# A nanobody interface with a Runella LuxR-type domain

The target was an HTH luxR-type domain-containing protein from Runella.

Target sequence: MTPRDKFFEYDGQRISYREGEVLLACAQGLTIEQTAKKLFISQHTVKTHREKLRLRFSLQGYTKLVWFATKLQPELEKWIK

Starting nanobody, numbered sequentially along the chain: QVQLQESGGGLVQAGGSLRLSCAASGSVSSNNLEGWYRQAPGKQRELLASIFSDGDTLYADSVKDRFTISRDNAKNTVYLQINSLKPEDTAVYYCNSLQFGADYSVKFYWGQGTQVTVSS

Predicted starting complex, target first:
């Protein structure tokens, strides 16, 4: 099992490796375009990851998503490395 | 650019209270997220409380019965009321501000910190 097959667990929910990378980009203040370039994926895919995370954790709007990302940032930085 | 200035720290006896202030100046957006953190020597910076531009608040479990975040929009100032202080609360307290742009960009701003020291 590689690190990319693992999930980060928070509050009984799972965050995939790719979702974690998108969250870290949010915590770093990157736009959707910058995130897409950094991760070599489409902007549509970034938007989809963000939407799924917001729905999974009941985060209304991108300001709550960014807050959530900053809250988890230290743990995510350790896990994604 | 936004500048943040904390004040209100100091030396206080256990059981006491302080009110910390974070005054913002510069180009403050109407869509923002303000927060208070603390950092004790040798520890990671810890998020304590957040207030959103719509007025919603969130607290760390460790402090939610003792700390209250509030905002005075006319003064561009965010407050942290810290009650029932314990020696374990001794730390440098920082405010931050996340400023959200129309292009979904986010700018991060931090104050320089204010020392809170709680003696037994």
């Amino acid at each position: 099992m590689t690190p990319r097959d693992k999930f980060f667990e928070y509050d009984g929910q799972r965050i995939s490796y790719r979702e974690g990378e998108v969250l870290l980009a949010c915590a770093q203040g990157l736009t959707i375009e910058q995130t897409a370039k950094k991760l070599f994926i489409s902007q549509h895919t970034v938007k989809t990851h963000r939407e799924k995370l917001r729905l999974r954790f009941s985060l209304q709007g991108y300001t709550k998503l960014v807050w959530f990302a900053t809250k988890l940032q230290p743990e995510l930085e350790k896990w994604i490395k | 650019q936004v500048q943040l200035q904390e004040s209100g720290g100091g030396l206080v006896q256990a059981g006491g209270s302080l009110r910390l202030s974070c005054a913002a100046s510069g180009s403050v957006s109407s869509n923002n997220l303000e927060g208070w953190y603390r950092q004790a020597p040798g520890k990671q910076r810890e998020l304590l409380a957040s207030i959103f531009s719509d007025g919603d608040t969130l607290y760390a479990d460790s402090v939610k019965d003792r700390f209250t975040i509030s905002r005075d929009n006319a003064k561009n100032t965010v407050y942290l009321q810290i009650n029932s202080l314990k020696p374990e609360d001794t730390a440098v307290y920082y405010c931050n501000s996340l400023q959200f742009g129309a292009d979904y960009s986010v700018k991060f701003y931090w104050g320089q910190g204010t020392q809170v020291t709680v003696s037994s």

All structures and binding outcomes here were predicted by computation, and none came from an assay.

## The CDR loops and the target's Tyr62 and Trp67

Swapped into the starting design, D56L, D103E and Y104D greatly boosted predicted binding. In CDR3, Asp104 kept the old tyrosine's contact with target Tyr62 and added a salt bridge to target Arg50, while Glu103 lost a faint contact with target Thr31. In CDR2, Leu56 gave up a salt bridge to target Lys64, and framework Gln44 gained a hydrogen bond to target Lys78. The new charge pair plausibly helped, though no substitution was tested alone. This variant became the baseline.

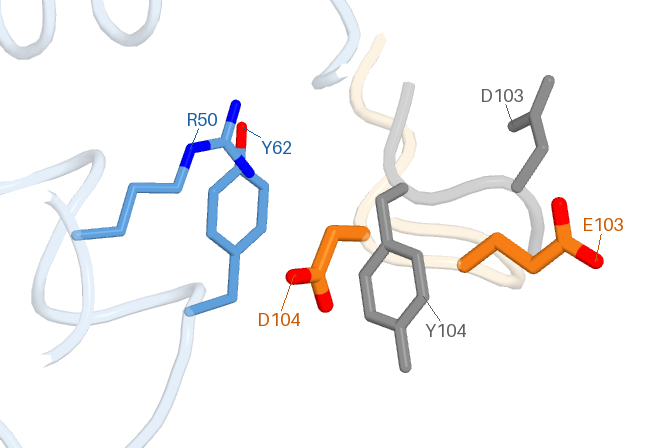
Y104D and D103E near target Arg50 and Tyr62, with old side chains gray, new ones orange and target residues blue. Each close-up shows one of several predicted models, with close polar atoms joined by dashes; the discussion ignores those that don't recur across predictions.

The modelled interaction between the target and the L33V, F52D, D104Y variant suffered badly, and no reliable pose emerged. Leu33 in CDR1 and Phe52 in CDR2 had both rested against target Trp67. The variant shortened one, charged the other and removed the Arg50 partner, so several explanations were possible.

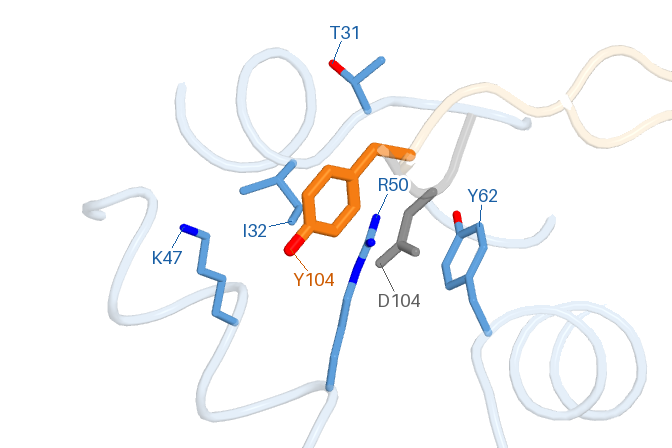
D104Y, laid onto the earlier design's pose, near target Ile32, Arg50 and Tyr62.

One would have expected the L33Y, F52V, F100W variant to bind far more weakly than the baseline. Its placement was uncertain. Phe52 had covered target Thr63, Lys64 and Trp67, and CDR3's Phe100 had covered Tyr62, Thr63 and Val66. Shrinking one side chain while enlarging the other two may have spoiled the fit.

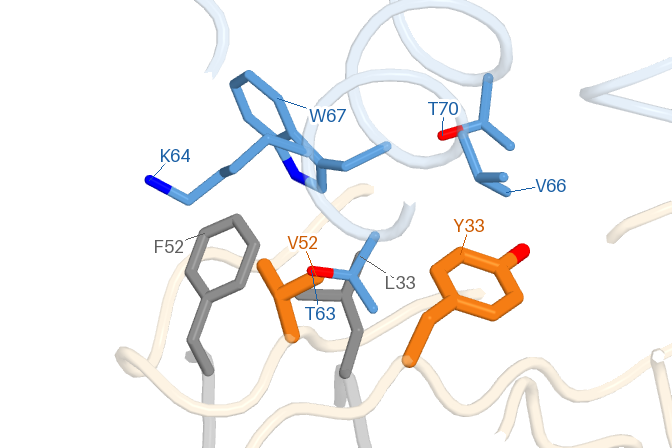
F52V and L33Y near target Thr63, Lys64 and Trp67.

Together, F100V, D104W and V106Q sharply lowered predicted affinity, leaving no dependable model of the complex. Valine offered less surface than the Phe100 ring, tryptophan could not form a salt bridge with target Arg50, and glutamine put a long polar chain where Val106 had met target Gly29.

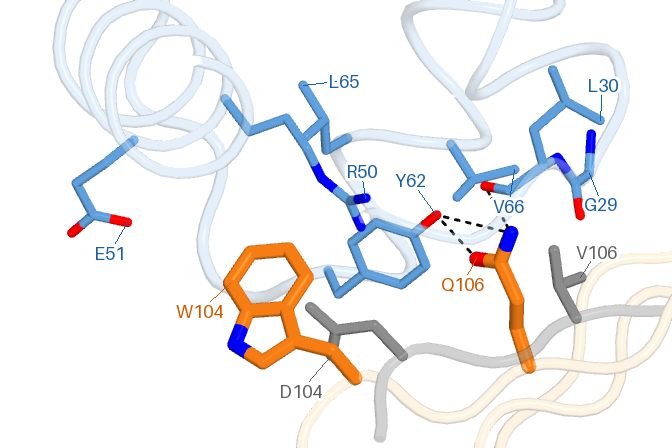
V106Q and D104W near target Gly29, Arg50 and Tyr62.

For L98D, D104Y and F108H, computed affinity was severely compromised, and the pose was unresolved. In CDR3, Leu98 had grazed target Val66 and Thr70, while Phe108 had lain against Ala27, Gly29 and Thr70. More polar residues may have suited this largely nonpolar patch poorly, although Asp104 was also lost.

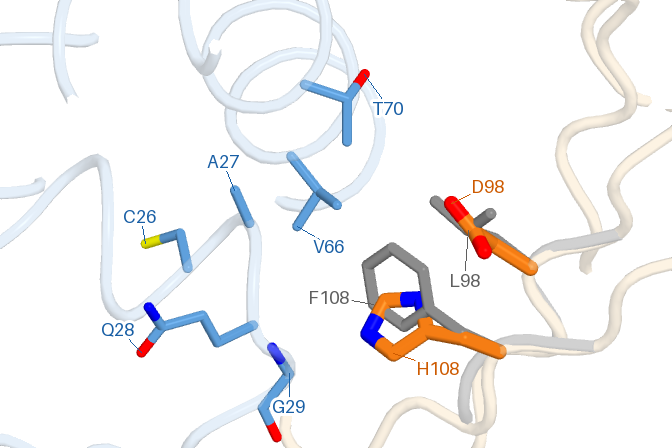
F108H and L98D, laid onto the earlier design's pose, near target Ala27, Val66 and Thr70.

Introduced into the baseline, F52Y, L56I and D104I strongly impaired predicted binding. No trustworthy pose remained. Leu56 had only brushed target Lys64, so suspicion fell more on the hydroxyl added to the Phe52 ring and on the charge removed opposite target Arg50.

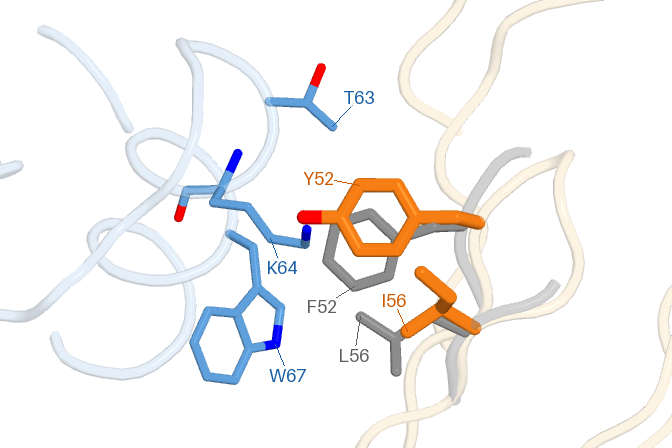
F52Y and L56I, laid onto the earlier design's pose, near target Thr63, Lys64 and Trp67.

With F52R, V106M and F108H, the predicted interaction deteriorated greatly, and the nanobody could not be placed with confidence. Arginine brought a positive charge to a position that had touched target Lys64, inviting repulsion. The other substitutions altered both side chains that had met target Gly29.

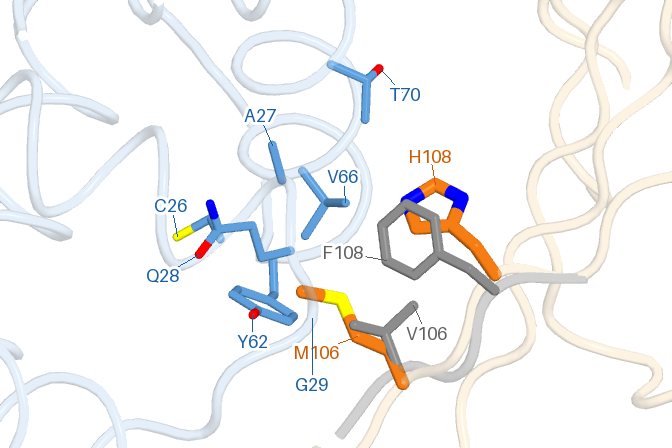
F108H and V106M, laid onto the earlier design's pose, near target Ala27, Gly29 and Tyr62.

## Positions 58, 106 and 108

The V106T variant was expected to bind much more weakly than the baseline, and it yielded no convincing pose. Threonine is nearly the shape of valine, with a hydroxyl replacing a methyl group. The nonpolar contact with target Gly29 may therefore have been a poor setting for a group that needs a hydrogen-bonding partner.

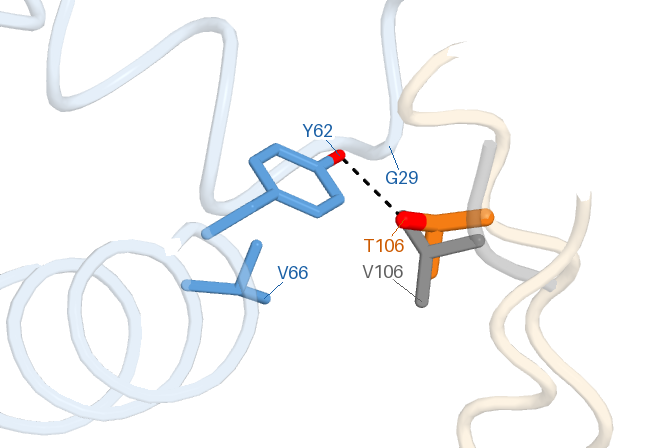
V106T near target Gly29, Tyr62 and Val66.

On its own, L58V raised predicted affinity. The shorter CDR2 side chain still lay against target Trp67, as leucine had, while binder Ser50 lost its hydrogen bond to that tryptophan. These contacts did not explain the gain, but they suggested that the hydrogen bond was dispensable. Val58 joined the baseline.

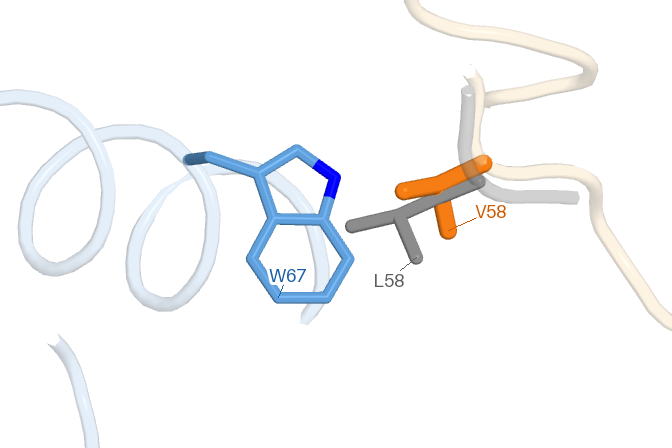
L58V beside target Trp67.

Predicted affinity for F108Y was heavily compromised. Tyr108 formed a hydrogen bond to the backbone of target Ala27 and still touched Thr70, but it lost phenylalanine's packing against Ala27 and Gly29. The ring may have shifted to accommodate its hydroxyl, at a cost that the new bond did not repay.

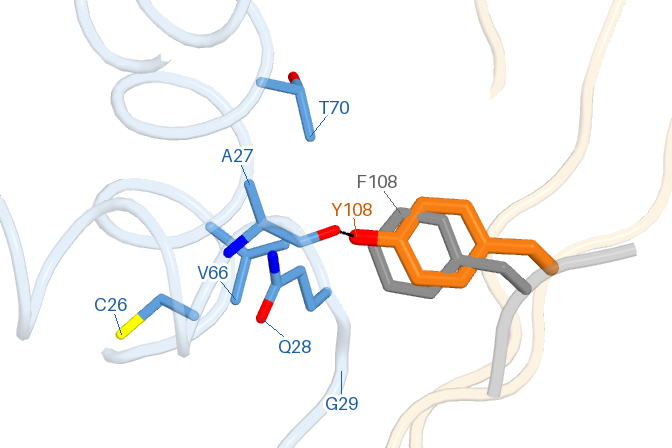
F108Y near target Ala27, Gly29 and Thr70.

## The aromatic contacts and their neighbors

Placed in the baseline together, F100I, D104E and F108S greatly weakened modelled binding and left the pose in doubt. Two CDR3 rings were removed at once. Glutamate kept the negative charge, but its extra length may have disturbed the arrangement in which Asp104 paired with target Arg50 and, by this stage, made a backbone hydrogen bond with Tyr62.

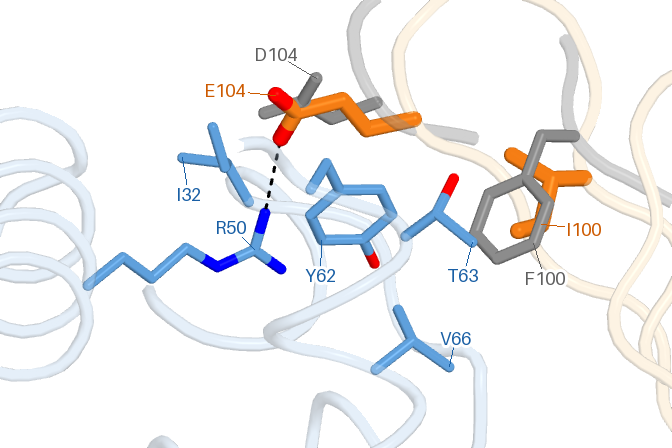
D104E and F100I near target Arg50, Tyr62 and Val66.

The computed interaction of the V106A variant suffered greatly, with no credible pose. In this baseline, Val106 had touched both target Gly29 and Tyr62. Alanine was still nonpolar but shorter, so it probably removed packing that nothing else in this variant replaced.

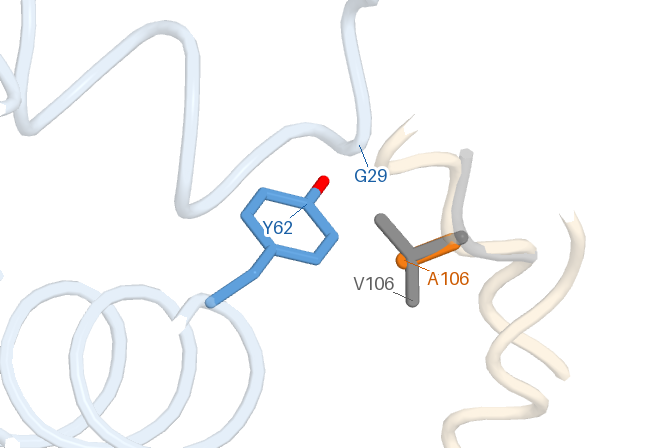
V106A near target Gly29 and Tyr62.

One would have expected L33F, F100Y and F108I to give much looser binding than the baseline. The complex could not be modelled reliably. Phenylalanine added bulk beside target Trp67, tyrosine added a hydroxyl near Thr63 and Val66, and isoleucine replaced the flat ring over Ala27 and Gly29. Keeping broadly hydrophobic side chains was apparently not enough.

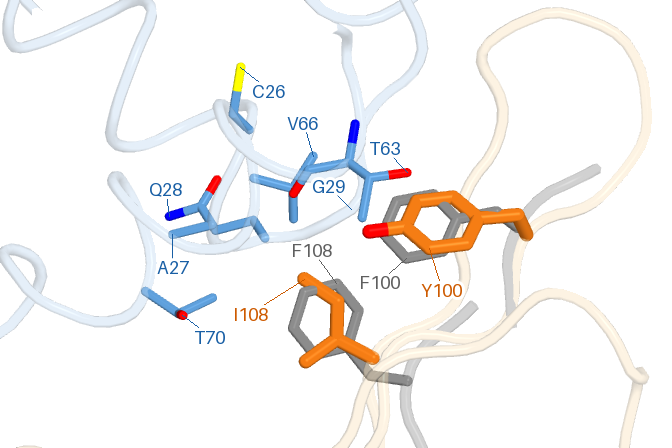
F108I and F100Y near target Ala27, Gly29, Thr63 and Val66.

The combination L33G, F100Q and F108Y cut predicted affinity steeply and gave no settled pose. Glycine removed the side chain that had met target Trp67, and glutamine replaced the ring against Tyr62 and Val66 with a polar group. Since F108Y had been unfavorable alone, the cost of the other two could not be judged.

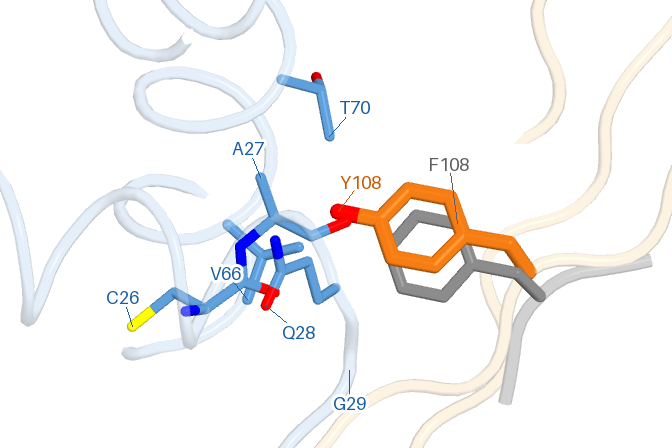
F108Y, laid onto the earlier design's pose, near target Ala27, Gly29 and Thr70.

With L33F, F52Q and F108Y, modelled affinity was much reduced, and placement was again uncertain. Two of the binder's contacts with target Trp67 changed, one becoming bulkier and the other polar. Here too, Tyr108 could have accounted for the decline by itself.

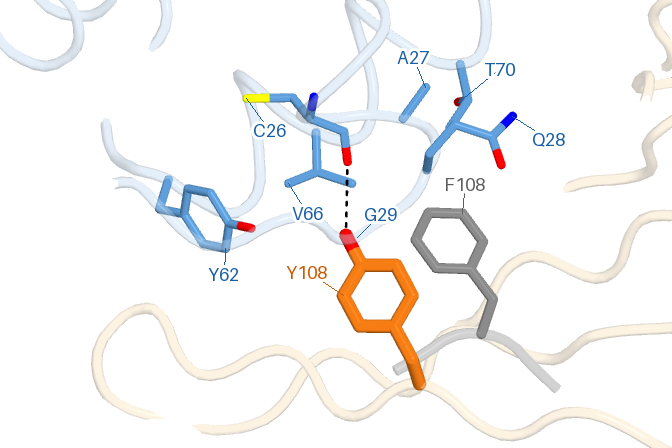
F108Y near target Ala27, Gly29, Val66 and Thr70.

Swapped into the baseline, L98S, F100Y and D104H severely impaired predicted binding, with no clear pose. Serine and tyrosine brought hydroxyls to positions that had touched target Val66, and histidine could not replace aspartate's negative charge opposite target Arg50. Any of these might have contributed.

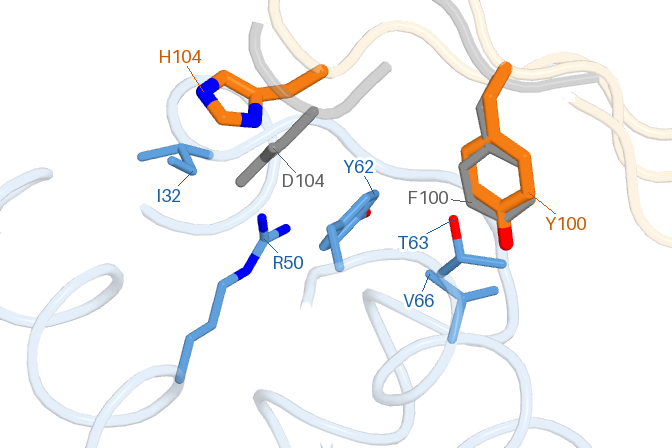
D104H and F100Y, laid onto the earlier design's pose, near target Arg50, Tyr62 and Val66.

## CDR2 and CDR3 along the target's Val66 to Lys71 surface

The predicted interaction of the F52G, L56E, V58I variant suffered heavily, and the nanobody adopted a different pose. Gly52 only skimmed target Trp67, Glu56 left Lys64 for a salt bridge with Lys71, and Ile58 moved from Trp67 to Lys71 and Pro74. Losing the Phe52 ring may have freed CDR2 to slide, and the new charge pair did not compensate.

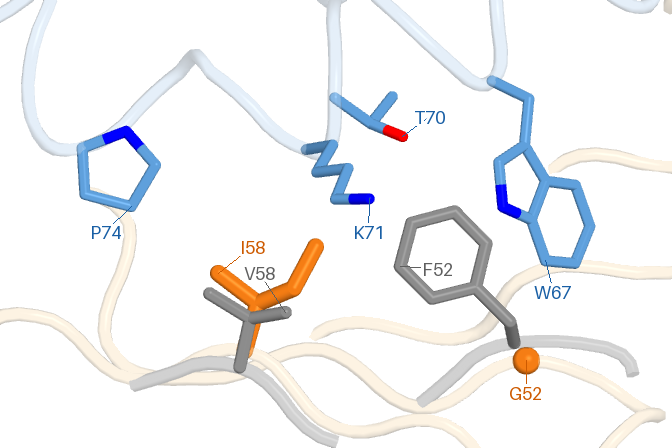
F52G and V58I, with the old binder laid onto the new pose, near target Trp67, Lys71 and Pro74.

The L98Y, V106A, F108V variant was expected to bind more tightly than the baseline. Where leucine had made only glancing contacts, Tyr98 lay against target Ala27, Val66 and Thr70 and hydrogen-bonded to the Ala27 backbone. The smaller Ala106 and Val108 kept just faint contacts around target Gly29. Binder Leu33 gained contact with Val66, while Asp104 lost its Arg50 salt bridge and exchanged its backbone hydrogen bond with Tyr62 for one with Arg50.

Because V106A had been strongly unfavorable alone, its effect evidently depended on its neighbors. Tyr98 plausibly took over the patch that Phe108 had vacated, although no variant isolated it. All three substitutions were carried forward.

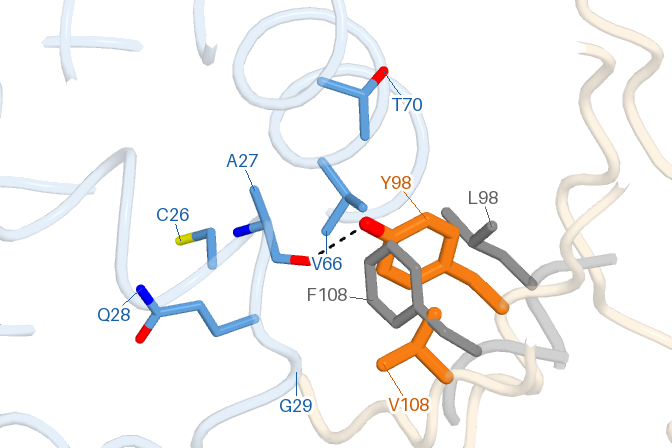
F108V and L98Y near target Ala27, Gly29, Val66 and Thr70.

By itself, F52Y greatly lowered predicted affinity. Tyr52 still touched target Thr63 and Lys64 but lost the contact with Trp67. The added hydroxyl probably displaced the ring from the tryptophan, consistent with the poor outcome of the earlier variant containing F52Y.

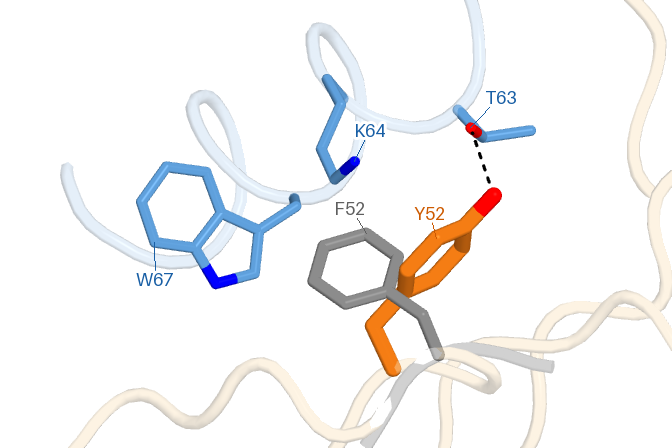
F52Y near target Thr63, Lys64 and Trp67.

## The assembled interface

The best design carried D56L, L58V, L98Y, D103E, Y104D, V106A and F108V. It had a confidently modelled interface and was predicted to bind far better than the starting nanobody.

Final sequence: QVQLQESGGGLVQAGGSLRLSCAASGSVSSNNLEGWYRQAPGKQRELLASIFSDGLTVYADSVKDRFTISRDNAKNTVYLQINSLKPEDTAVYYCNSYQFGAEDSAKVYWGQGTQVTVSS

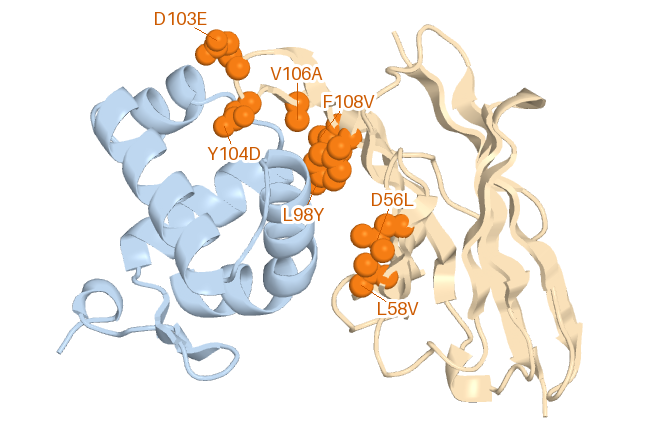
The whole final complex, with the target pale blue, the binder pale orange and side chains that differ from the start as orange spheres.

The predictions favored a hydrophobic cover for the target surface from Tyr62 to Trp67. Binder Phe52, Leu33 and Val58 gathered around Trp67, while Phe100 lay over Tyr62, Thr63 and Val66. Phenylalanine was preferred to tyrosine at 52, and valine to leucine at 58. Every variant that replaced Leu33 or Phe100 fared much worse, but always alongside other substitutions.

At the edges, the models favored specific polar partners. Asp104 sat against target Tyr62 and, in the final complex, formed a salt bridge with Arg54 and a backbone hydrogen bond with Arg50, which suggested that a short acidic residue suited this basic region. Tyr98, accompanied by small nonpolar residues at 106 and 108, combined packing with a hydrogen bond to target Ala27. The framework contributed too, with Leu47 against target Lys71 and Gln44 against Pro74 and Lys78.

The predictions argued against removing the ring at 52, adding a hydroxyl at 52, 106 or 108, and shrinking position 106 in isolation. They favored new hydrogen bonds and salt bridges only where the nonpolar packing around them was kept or replaced.